Side-chain changes in a nanobody against an EfeO-type cupredoxin-like protein

The starting design was a nanobody (VHH) that sat against an EfeO-type cupredoxin-like domain-containing protein from Actinomycetota, using its framework as well as all three CDR loops.

Target sequence: MPTIRSLLLLVILCAGGMSCSSSGTASSCAPSGPTQTVDLKDFAFEPACIGASTGSTIALRNTGSTLHTFTITGTAIDQKLDGGADGQVSLAGIAPGTYAVVCTVHPQMTATLQVT

Starting binder sequence: EVQLLESGGGEVQPGGSLRLSCAASGFPYEKHVWSWYRQAPGKQREWVSHISFYWSEHYAESVKGRFTISRDNAKNTLYLQMSSLRAEDTAVYYCARIGFDNDVGQYVWGQGTLVTVKP

Computed backbone of the complex, before any changes:
């Protein structure tokens, strides 16, 4: 009886890839147009490059199952969303510039907001 | 260099109270979100509470009504008043700041202070 040869499945586990998924540096963010909706996923913002004008409103959807926040550092915007919840934030009184957006519950969950 | 130093940890009985402090030094600006996290042995670090520059406060459900976050900008210090402490609150508590002037959303972390709630 011929012995069954085990299929060698090459699994490349990139330990650095786990660290790469936790990048703490923001890339240049050039939004292609106004962002109307940001999805808060487990564990990312989509899109991670958000464009908006001052005074506009951004819709938020937590499409994940865990608690997230949409927190724009240096501003009053700090919206908490339970899993499955919807919300919105207004950029009224937010000066043009580049802002870090974070989920304070999940420190590696970040985005960049360009306000024009 | 920005540094955060937690203090006020220790041992307490169930139902007791502690006040944690987080002193900041080397910060050029005040526009930061200040946060508390904790890590129990063998568990992942979990968010406890944060306070924004505009004084918006949020709490994890497990601590709501028992813990109060506050900050004193004149002393450049963050506080966590803990009351009605339970065995499950035993952890190393860390403070963190993330600032507007740090466009990349970088966190600065303290070294931690141990809170032990005796059985």
């Amino acid at each position: 009886m011929p012995t069954i040869r085990s299929l060698l499945l090459l699994v490349i586990l990139c330990a650095g890839g786990m660290s790469c998924s936790s990048s703490g540096t923001a890339s240049s963010c050039a939004p292609s147009g106004p962002t109307q909706t940001v999805d808060l996923k487990d564990f990312a913002f989509e899109p991670a490059c958000i464009g908006a004008s001052t005074g506009s409103t951004i819709a938020l959807r937590n499409t994940g199952s865990t608690l997230h926040t949409f927190t724009i550092t240096g501003t009053a915007i700090d919206q908490k969303l339970d899993g499955g919840a919807d919300g919105q934030v207004s950029l009224a009184g937010i000066a043009p510039g580049t802002y870090a957006v974070v989920c304070t519950v999940h420190p590696q969950m970040t985005a960049t907001l360009q306000v024009t | 260099e920005v540094q955060l130093l937690e203090s006020g940890g220790g041992e307490v009985q169930p139902g007791g109270s502690l006040r944690l402090s987080c002193a900041a030094s080397g910060f050029p600006y005040e526009k930061h979100v200040w946060s508390w996290y904790r890590q129990a042995p063998g568990k992942q670090r979990e968010w406890v509470s944060h306070i924004s520059f505009y004084w918006s406060e949020h709490y994890a459900e497990s601590v709501k009504g028992r813990f109060t976050i506050s900050r004193d900008n004149a002393k450049n210090t963050l506080y966590l008043q803990m009351s009605s402490l339970r065995a499950e609150d035993t952890a190393v508590y860390y403070c963190a700041r993330i600032g507007f002037d740090n466009d990349v959303g970088q966190y600065v972390w303290g070294q931690g202070t141990l809170v032990t709630v005796k059985p």

Numbering is sequential along each chain and follows no antibody scheme. The binder's framework residues Tyr37, Trp47 and Trp109 together covered target Leu67, Thr104, Val105 and Pro107. In CDR2, His50, Ser56 and His58 hydrogen-bonded to target Asp78. Lys31 in CDR1 and Phe100 in CDR3 rested on target Gly74.

All structures came from modelling, and the effects on binding were computed from them rather than measured. Each variant was built on and compared with the reference, the best design up to that point.

The first variant carried Val33Asn in CDR1, where valine had grazed target Thr71, Thr73 and Thr104. Predicted binding was weaker, and no reliable binding pose emerged. Asparagine may have been too polar for a spot near the threonine methyl groups. The change was dropped.

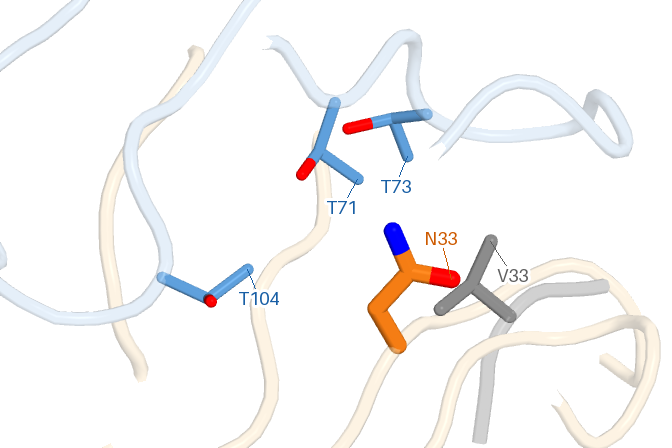
Binder Val33Asn near target Thr71, Thr73 and Thr104, with the old side chain gray, the new one orange and target residues blue. Here and below, any dashes link polar atoms that lie close in one sampled model; the description keeps to bonds found in a majority of the models.

Ile98Gln replaced a CDR3 residue that lay against target Thr73 and Val102. The predicted effect was strongly negative, and the binder could not be placed with confidence. A polar amide probably suited this small hydrophobic patch poorly. Isoleucine stayed.

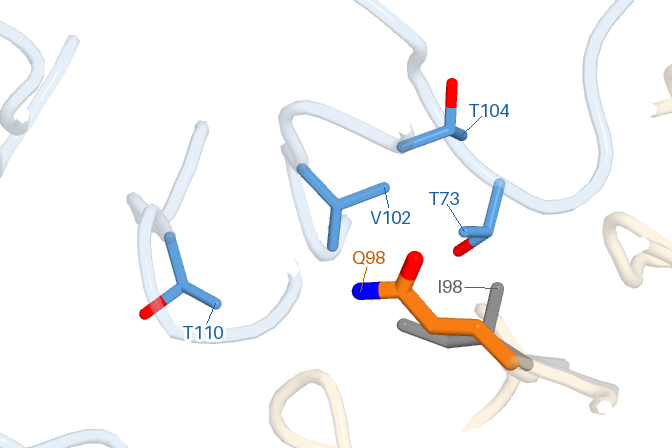
Binder Ile98Gln laid onto the reference pose, with target Thr73, Val102, Thr104 and Thr110.

Asp103Gly and Gly105Ala came together in CDR3. The aspartate had brushed target Thr98 and Ala100, and the glycine target Ala100 and Val102. The pair was predicted to improve binding greatly and became the reference. The backbone of binder Gly103 hydrogen-bonded to target Thr112, and binder Ala105 added a light touch on target Thr110, although binder Ile98 eased off target Thr73. Glycine's flexibility may have let the loop approach the target strand, but neither change was tested alone.

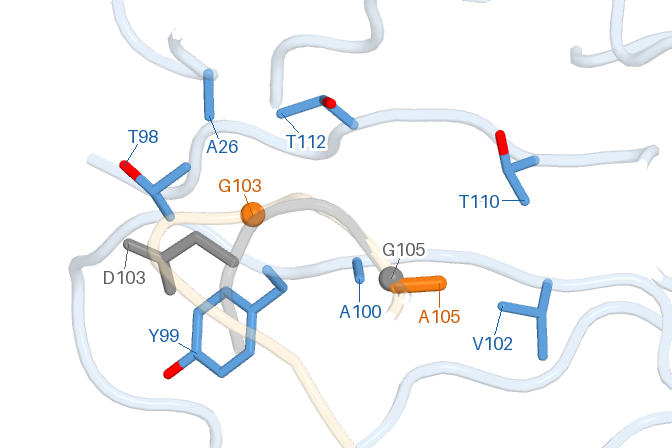
Binder Asp103Gly and Gly105Ala with target Thr98, Ala100, Val102, Thr110 and Thr112.

Ile98Leu and Gly99Ser altered adjacent CDR3 residues, the first seated on target Val102 and the second just reaching target Thr73. Predicted binding was much weaker, with no dependable pose, and both were discarded. Different branching or a less flexible backbone could have disturbed the loop's fit.

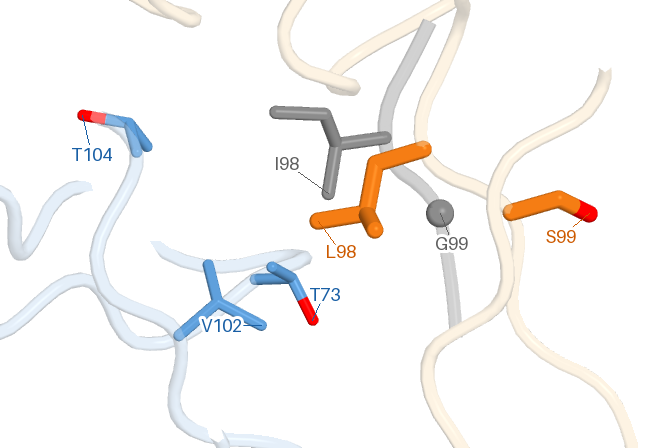
Binder Ile98Leu and Gly99Ser beside target Thr73, Val102 and Thr104.

Ser56Phe in CDR2 was paired with Asn102Asp in CDR3. The serine had hydrogen-bonded to target Asp78, while the asparagine had skimmed target Ala26, Ser27 and Thr98. This variant was predicted to impair binding severely and was set aside. The phenylalanine met target Ala76 and the aspartate target Ala26, but the serine's bond was gone, as was a backbone hydrogen bond that the reference made between binder Lys31 and target Gly74. The new packing apparently could not repay those losses.

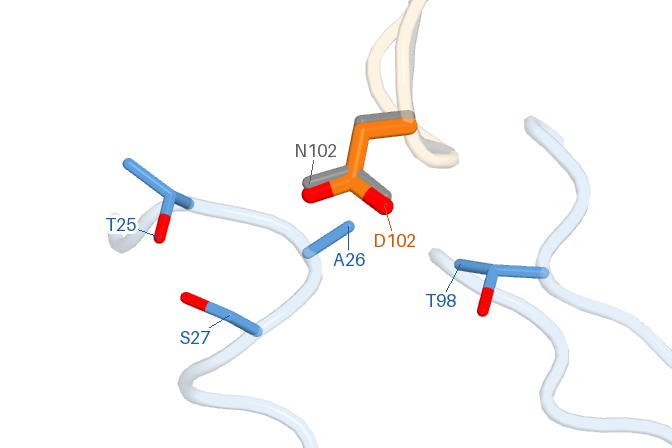
Binder Asn102Asp with target Thr25, Ala26, Ser27 and Thr98.

Glu57Pro changed a CDR2 residue with no lasting target contact. The predicted effect was large and negative, so glutamate stayed. Proline made no steady contact either, but binder Ser56 lost its hold on target Asp78, and binder Lys31 lost its backbone bond. Proline's restricted backbone probably displaced the neighbouring serine, illustrating how a residue can matter without touching the target.

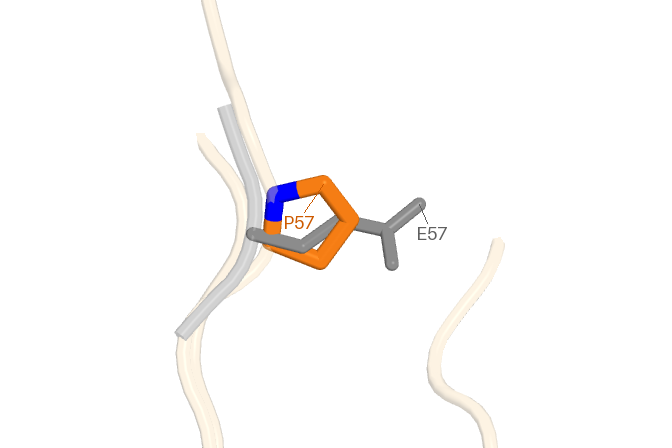
Binder Glu57Pro, with the old binder laid onto the new pose and no target residue close enough to draw.

Ser52Gln in CDR2 accompanied Tyr107Asn in CDR3. The serine had lightly touched target Asp78, and the tyrosine had leaned on target Pro107. Predicted binding was weaker, and neither was kept. The glutamine hydrogen-bonded to the target backbone at Ile72, Thr75 and Ile77, and the asparagine to that of target Pro107. Binder Trp55 also took over from binder Tyr54 on target Thr75 and Ala76. Interface hydrogen bonds replace bonds to water, so their net gain may have been too small to offset the lost aromatic contacts.

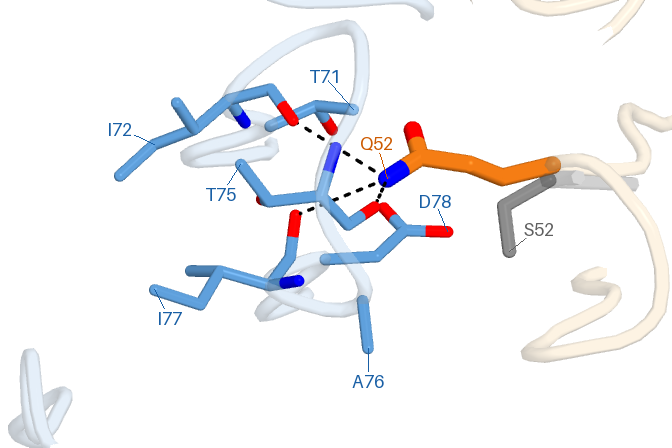
Binder Ser52Gln among target Ile72, Thr75, Ala76, Ile77 and Asp78.

Gly103Phe and Tyr107Phe replaced the CDR3 glycine bonded to target Thr112 and the tyrosine on target Pro107. Together they were predicted to impair binding, and the reference stood. Binder Phe103 lay against target Ala26 and Thr98 without the backbone bond, while binder Phe107 covered target Val102 and Pro107. Binder Phe100 shifted from target Thr73 to target Tyr99. Bulk in place of glycine may have reshaped the loop.

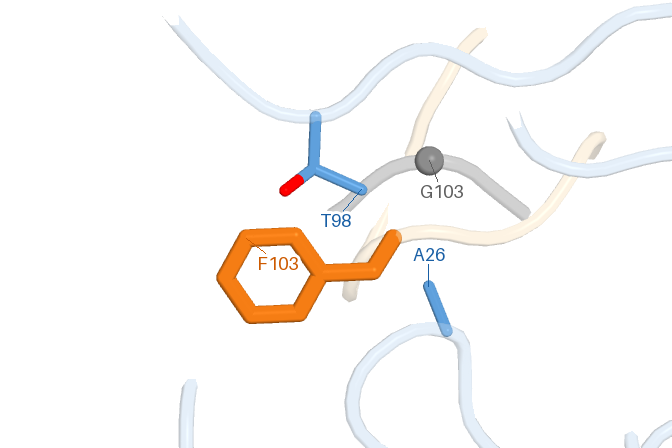
Binder Gly103Phe near target Ala26 and Thr98, with the old binder laid onto the new pose.

Tyr107Phe was then combined with Ser52Asn, again replacing the ring on target Pro107 and the serine at the edge of target Asp78. The predicted effect was positive, and both changes entered the reference. Binder Asn52 grazed target Thr75, Ala76 and Asp78, and binder Phe107 again spanned target Val102 and Pro107. A more hydrophobic ring plausibly suited those nonpolar residues, although the credit could not be divided between the changes.

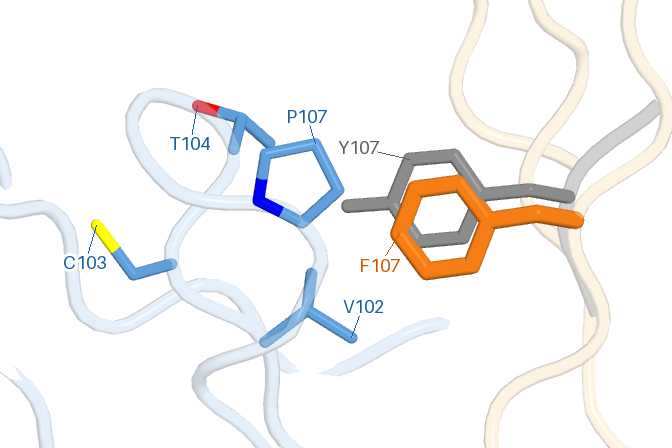
Binder Tyr107Phe with target Val102, Cys103, Thr104 and Pro107.

His50Tyr and Asn52Lys both fell in CDR2. The histidine had hydrogen-bonded to target Asp78 and Thr104, and the asparagine had sat loosely by target Thr75, Ala76 and Asp78. Predicted binding was far weaker, no trustworthy pose was found, and the pair was rejected. Tyrosine may have been too large to bridge two target segments as histidine did, though lysine could also have contributed.

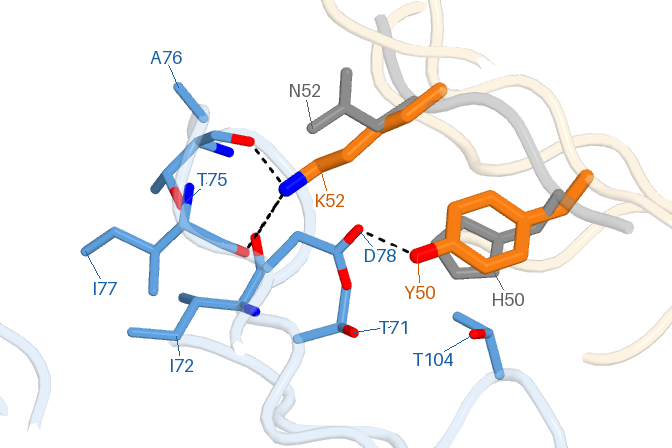
Binder His50Tyr and Asn52Lys near target Thr75, Ala76, Asp78 and Thr104.

Further along CDR2 came His58Arg and Tyr59Asn. The histidine had bonded to the backbone of target Asp78 and pressed on target Lys80, which the tyrosine only brushed. The changes were predicted to impair binding greatly and were dropped. Arginine kept the backbone bond without the lysine packing, asparagine made no stable contact, and binder Ser56 lost its packing on target Asp78. The fit around that aspartate had probably loosened.

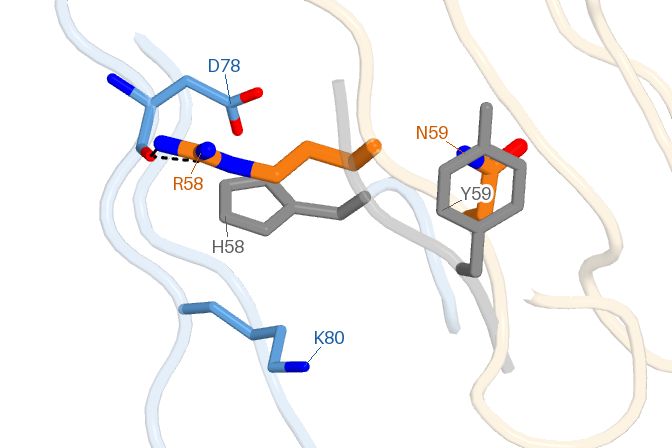
Binder His58Arg and Tyr59Asn beside target Asp78 and Lys80.

Ser56Gly removed the CDR2 hydroxyl bonded to target Asp78, while Val104Ile enlarged a CDR3 residue that skimmed target Gly24, Thr25 and Ala100. The predicted effect was negative, leaving the reference unchanged. Isoleucine reached target Ala26 and binder Asn52 bonded to target Asp78, but glycine had no steady contact and binder Lys31 lost its backbone bond. The asparagine seemed at most a partial substitute for the serine.

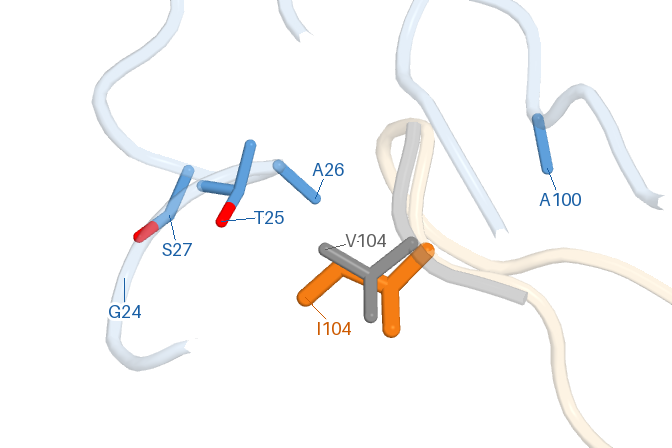
Binder Val104Ile with target Gly24, Thr25, Ala26, Ser27 and Ala100.

In CDR3, Asp101Trp and Gly103Thr replaced an aspartate with no regular target partner and the glycine bonded to target Thr112. Predicted binding was weaker, and neither went forward. Tryptophan found no partner either. Threonine met target Thr98 but lacked the backbone bond, and binder Phe107 came away from target Val102. Both larger replacements for binder Gly103 had thus coincided with loss of that bond, suggesting that it depended on glycine.

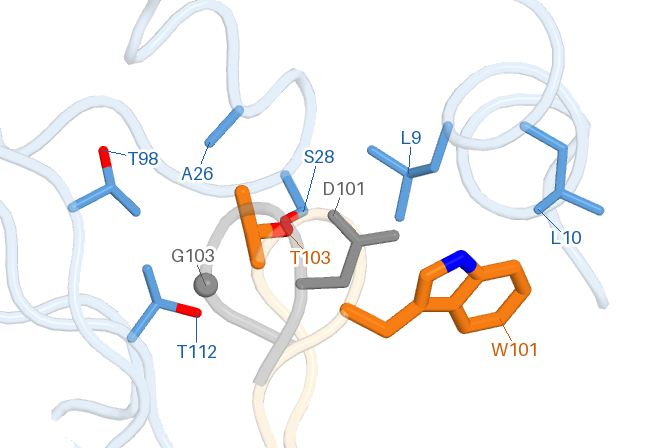
Binder Gly103Thr and Asp101Trp, with the old binder laid onto the new pose, near target Ala26, Thr98 and Thr112.

Asn102Glu and Phe107Arg put charges into CDR3, where the asparagine now rested on target Ala26 and the phenylalanine on target Val102 and Pro107. The predicted effect was strongly negative, and both were discarded. Glutamate made only glancing contacts. Arginine lay on target Pro107 and bonded to its backbone, but did not pack against target Val102. As with asparagine at this position, a hydrogen bond seemed a poor trade for an aromatic ring.

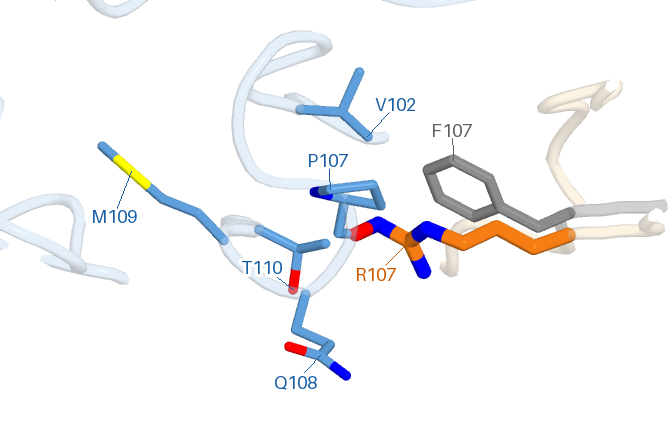
Binder Phe107Arg with target Val102, Pro107, Gln108, Met109 and Thr110.

His58Arg was also tried alone, replacing the histidine that engaged target Lys80 and the backbone of target Asp78. Predicted binding was much weaker, so histidine remained. Arginine preserved both contacts and added a salt bridge to the aspartate, yet binder Ser56 lost its hydrogen bond and packing there. The long side chain probably crowded out the serine, whose contact suffered in both arginine variants.

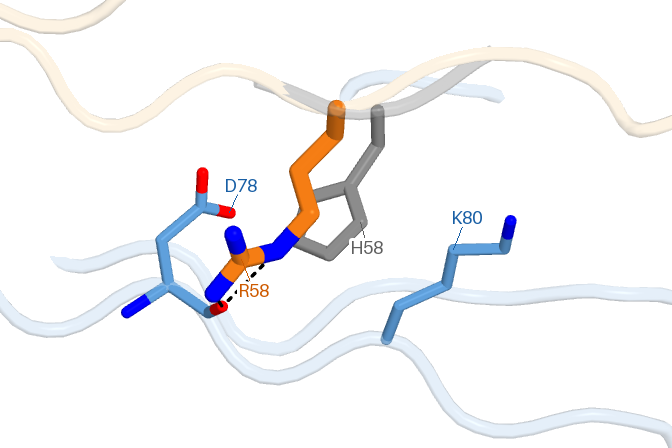
Binder His58Arg beside target Asp78 and Lys80.

Tyr54His changed the CDR2 ring lying on target Thr75 and Ala76, and Ile98Asn the CDR3 side chain on target Val102. The pair was predicted to impair binding severely and was not retained. No convincing pose was available to explain this, but it agreed with the earlier sign that an amide was a poor replacement for binder Ile98.

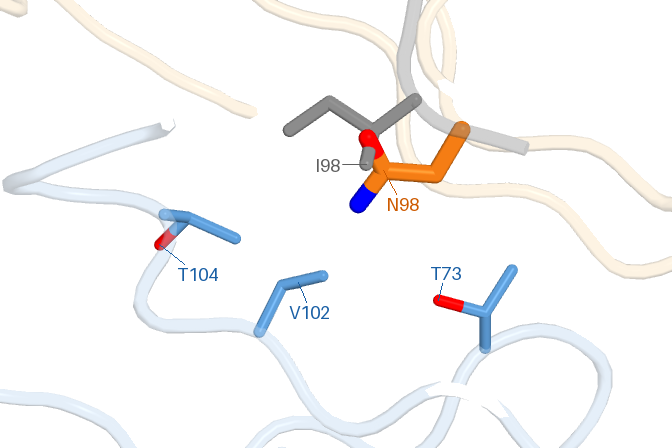
Binder Ile98Asn near target Thr73, Val102 and Thr104.

Ile98Leu returned alongside Gln106Leu in CDR3. The isoleucine had contacted target Val102, while the glutamine had no consistent partner. Predicted binding was far weaker, and the reference held. Binder Leu98 reached target Thr73 and Val102, and binder Leu106 stayed unengaged. The hydrogen bond from binder Ser56 to target Asp78 gave way to one from binder Asn52, binder Trp47 left target Thr104, and binder Lys31 lost its backbone bond. Leucine's shape may have shifted the binder's seating, though it was never tested alone.

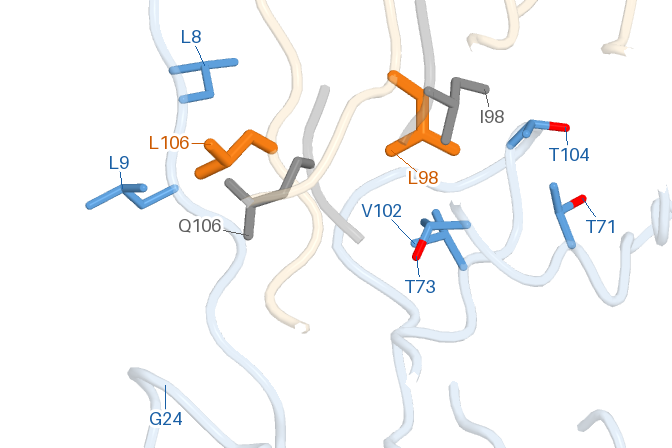
Binder Ile98Leu and Gln106Leu with target residues including Thr71, Thr73, Val102 and Thr104.

Phe100Ser exchanged a CDR3 ring that lay against target Thr73 and Ala100 for a small polar group. Predicted binding was stronger, and the variant became the reference. Serine only brushed target Thr73, Thr98, Tyr99 and Ala100, but binder Ala105 now sat firmly on target Thr110. Removing bulk probably let the loop settle against the target strands.

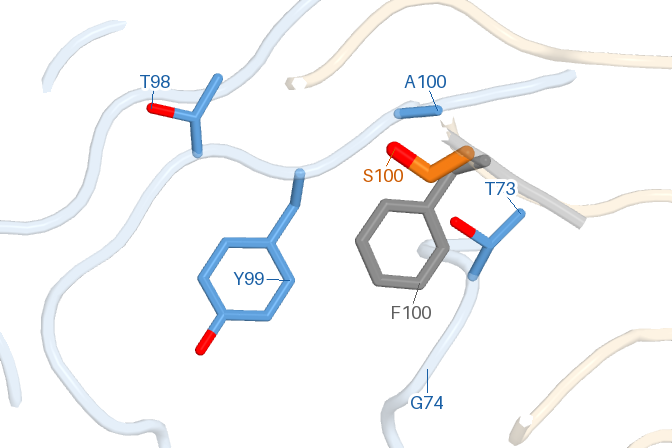
Binder Phe100Ser with target Thr73, Gly74, Thr98, Tyr99 and Ala100.

That variant was the best design overall, carrying Ser52Asn, Phe100Ser, Asp103Gly, Gly105Ala and Tyr107Phe. Its predicted binding was much stronger than that of the starting design, and its interface was modelled with confidence.

Final binder sequence: EVQLLESGGGEVQPGGSLRLSCAASGFPYEKHVWSWYRQAPGKQREWVSHINFYWSEHYAESVKGRFTISRDNAKNTLYLQMSSLRAEDTAVYYCARIGSDNGVAQFVWGQGTLVTVKP

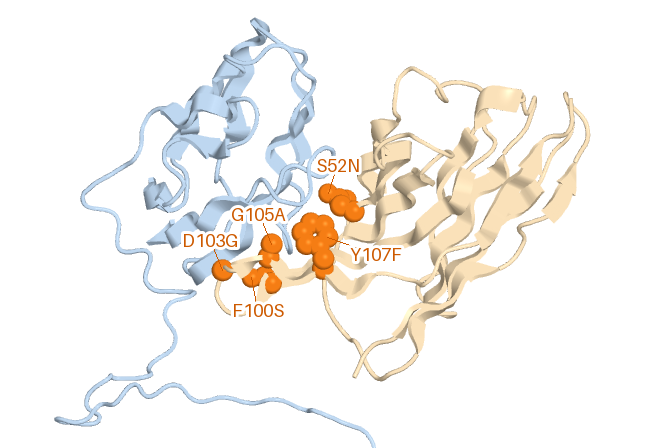
The whole final complex, with the target pale blue, the binder pale orange and the side chains that differ from the start as orange spheres.

Around target Asp78, the predictions favored a compact polar set of binder His50, Ser56 and His58, with binder Tyr54 and Lys31 on the nearby target loop from Gly74 to Ala76. On the patch around target Val102 and Pro107, they favored binder Ile98 and an aromatic ring at binder position 107, phenylalanine in the best design. The framework aromatics Tyr37, Trp47 and Trp109 completed that surface, although they were never varied.

Elsewhere in CDR3 the predictions favored small residues: binder Ser100, binder Gly103 with its backbone bond to target Thr112, and binder Ala105 against target Thr110. They disfavored the binder changes Val33Asn, Glu57Pro, His58Arg and Ile98Gln, each tested alone. Less certainly, paired changes argued against replacing binder His50, Ser56 or Gly103, against even leucine at binder position 98, and against polar replacements for binder Phe107. Added hydrogen bonds or a salt bridge brought no predicted gain when they came at the expense of these established contacts.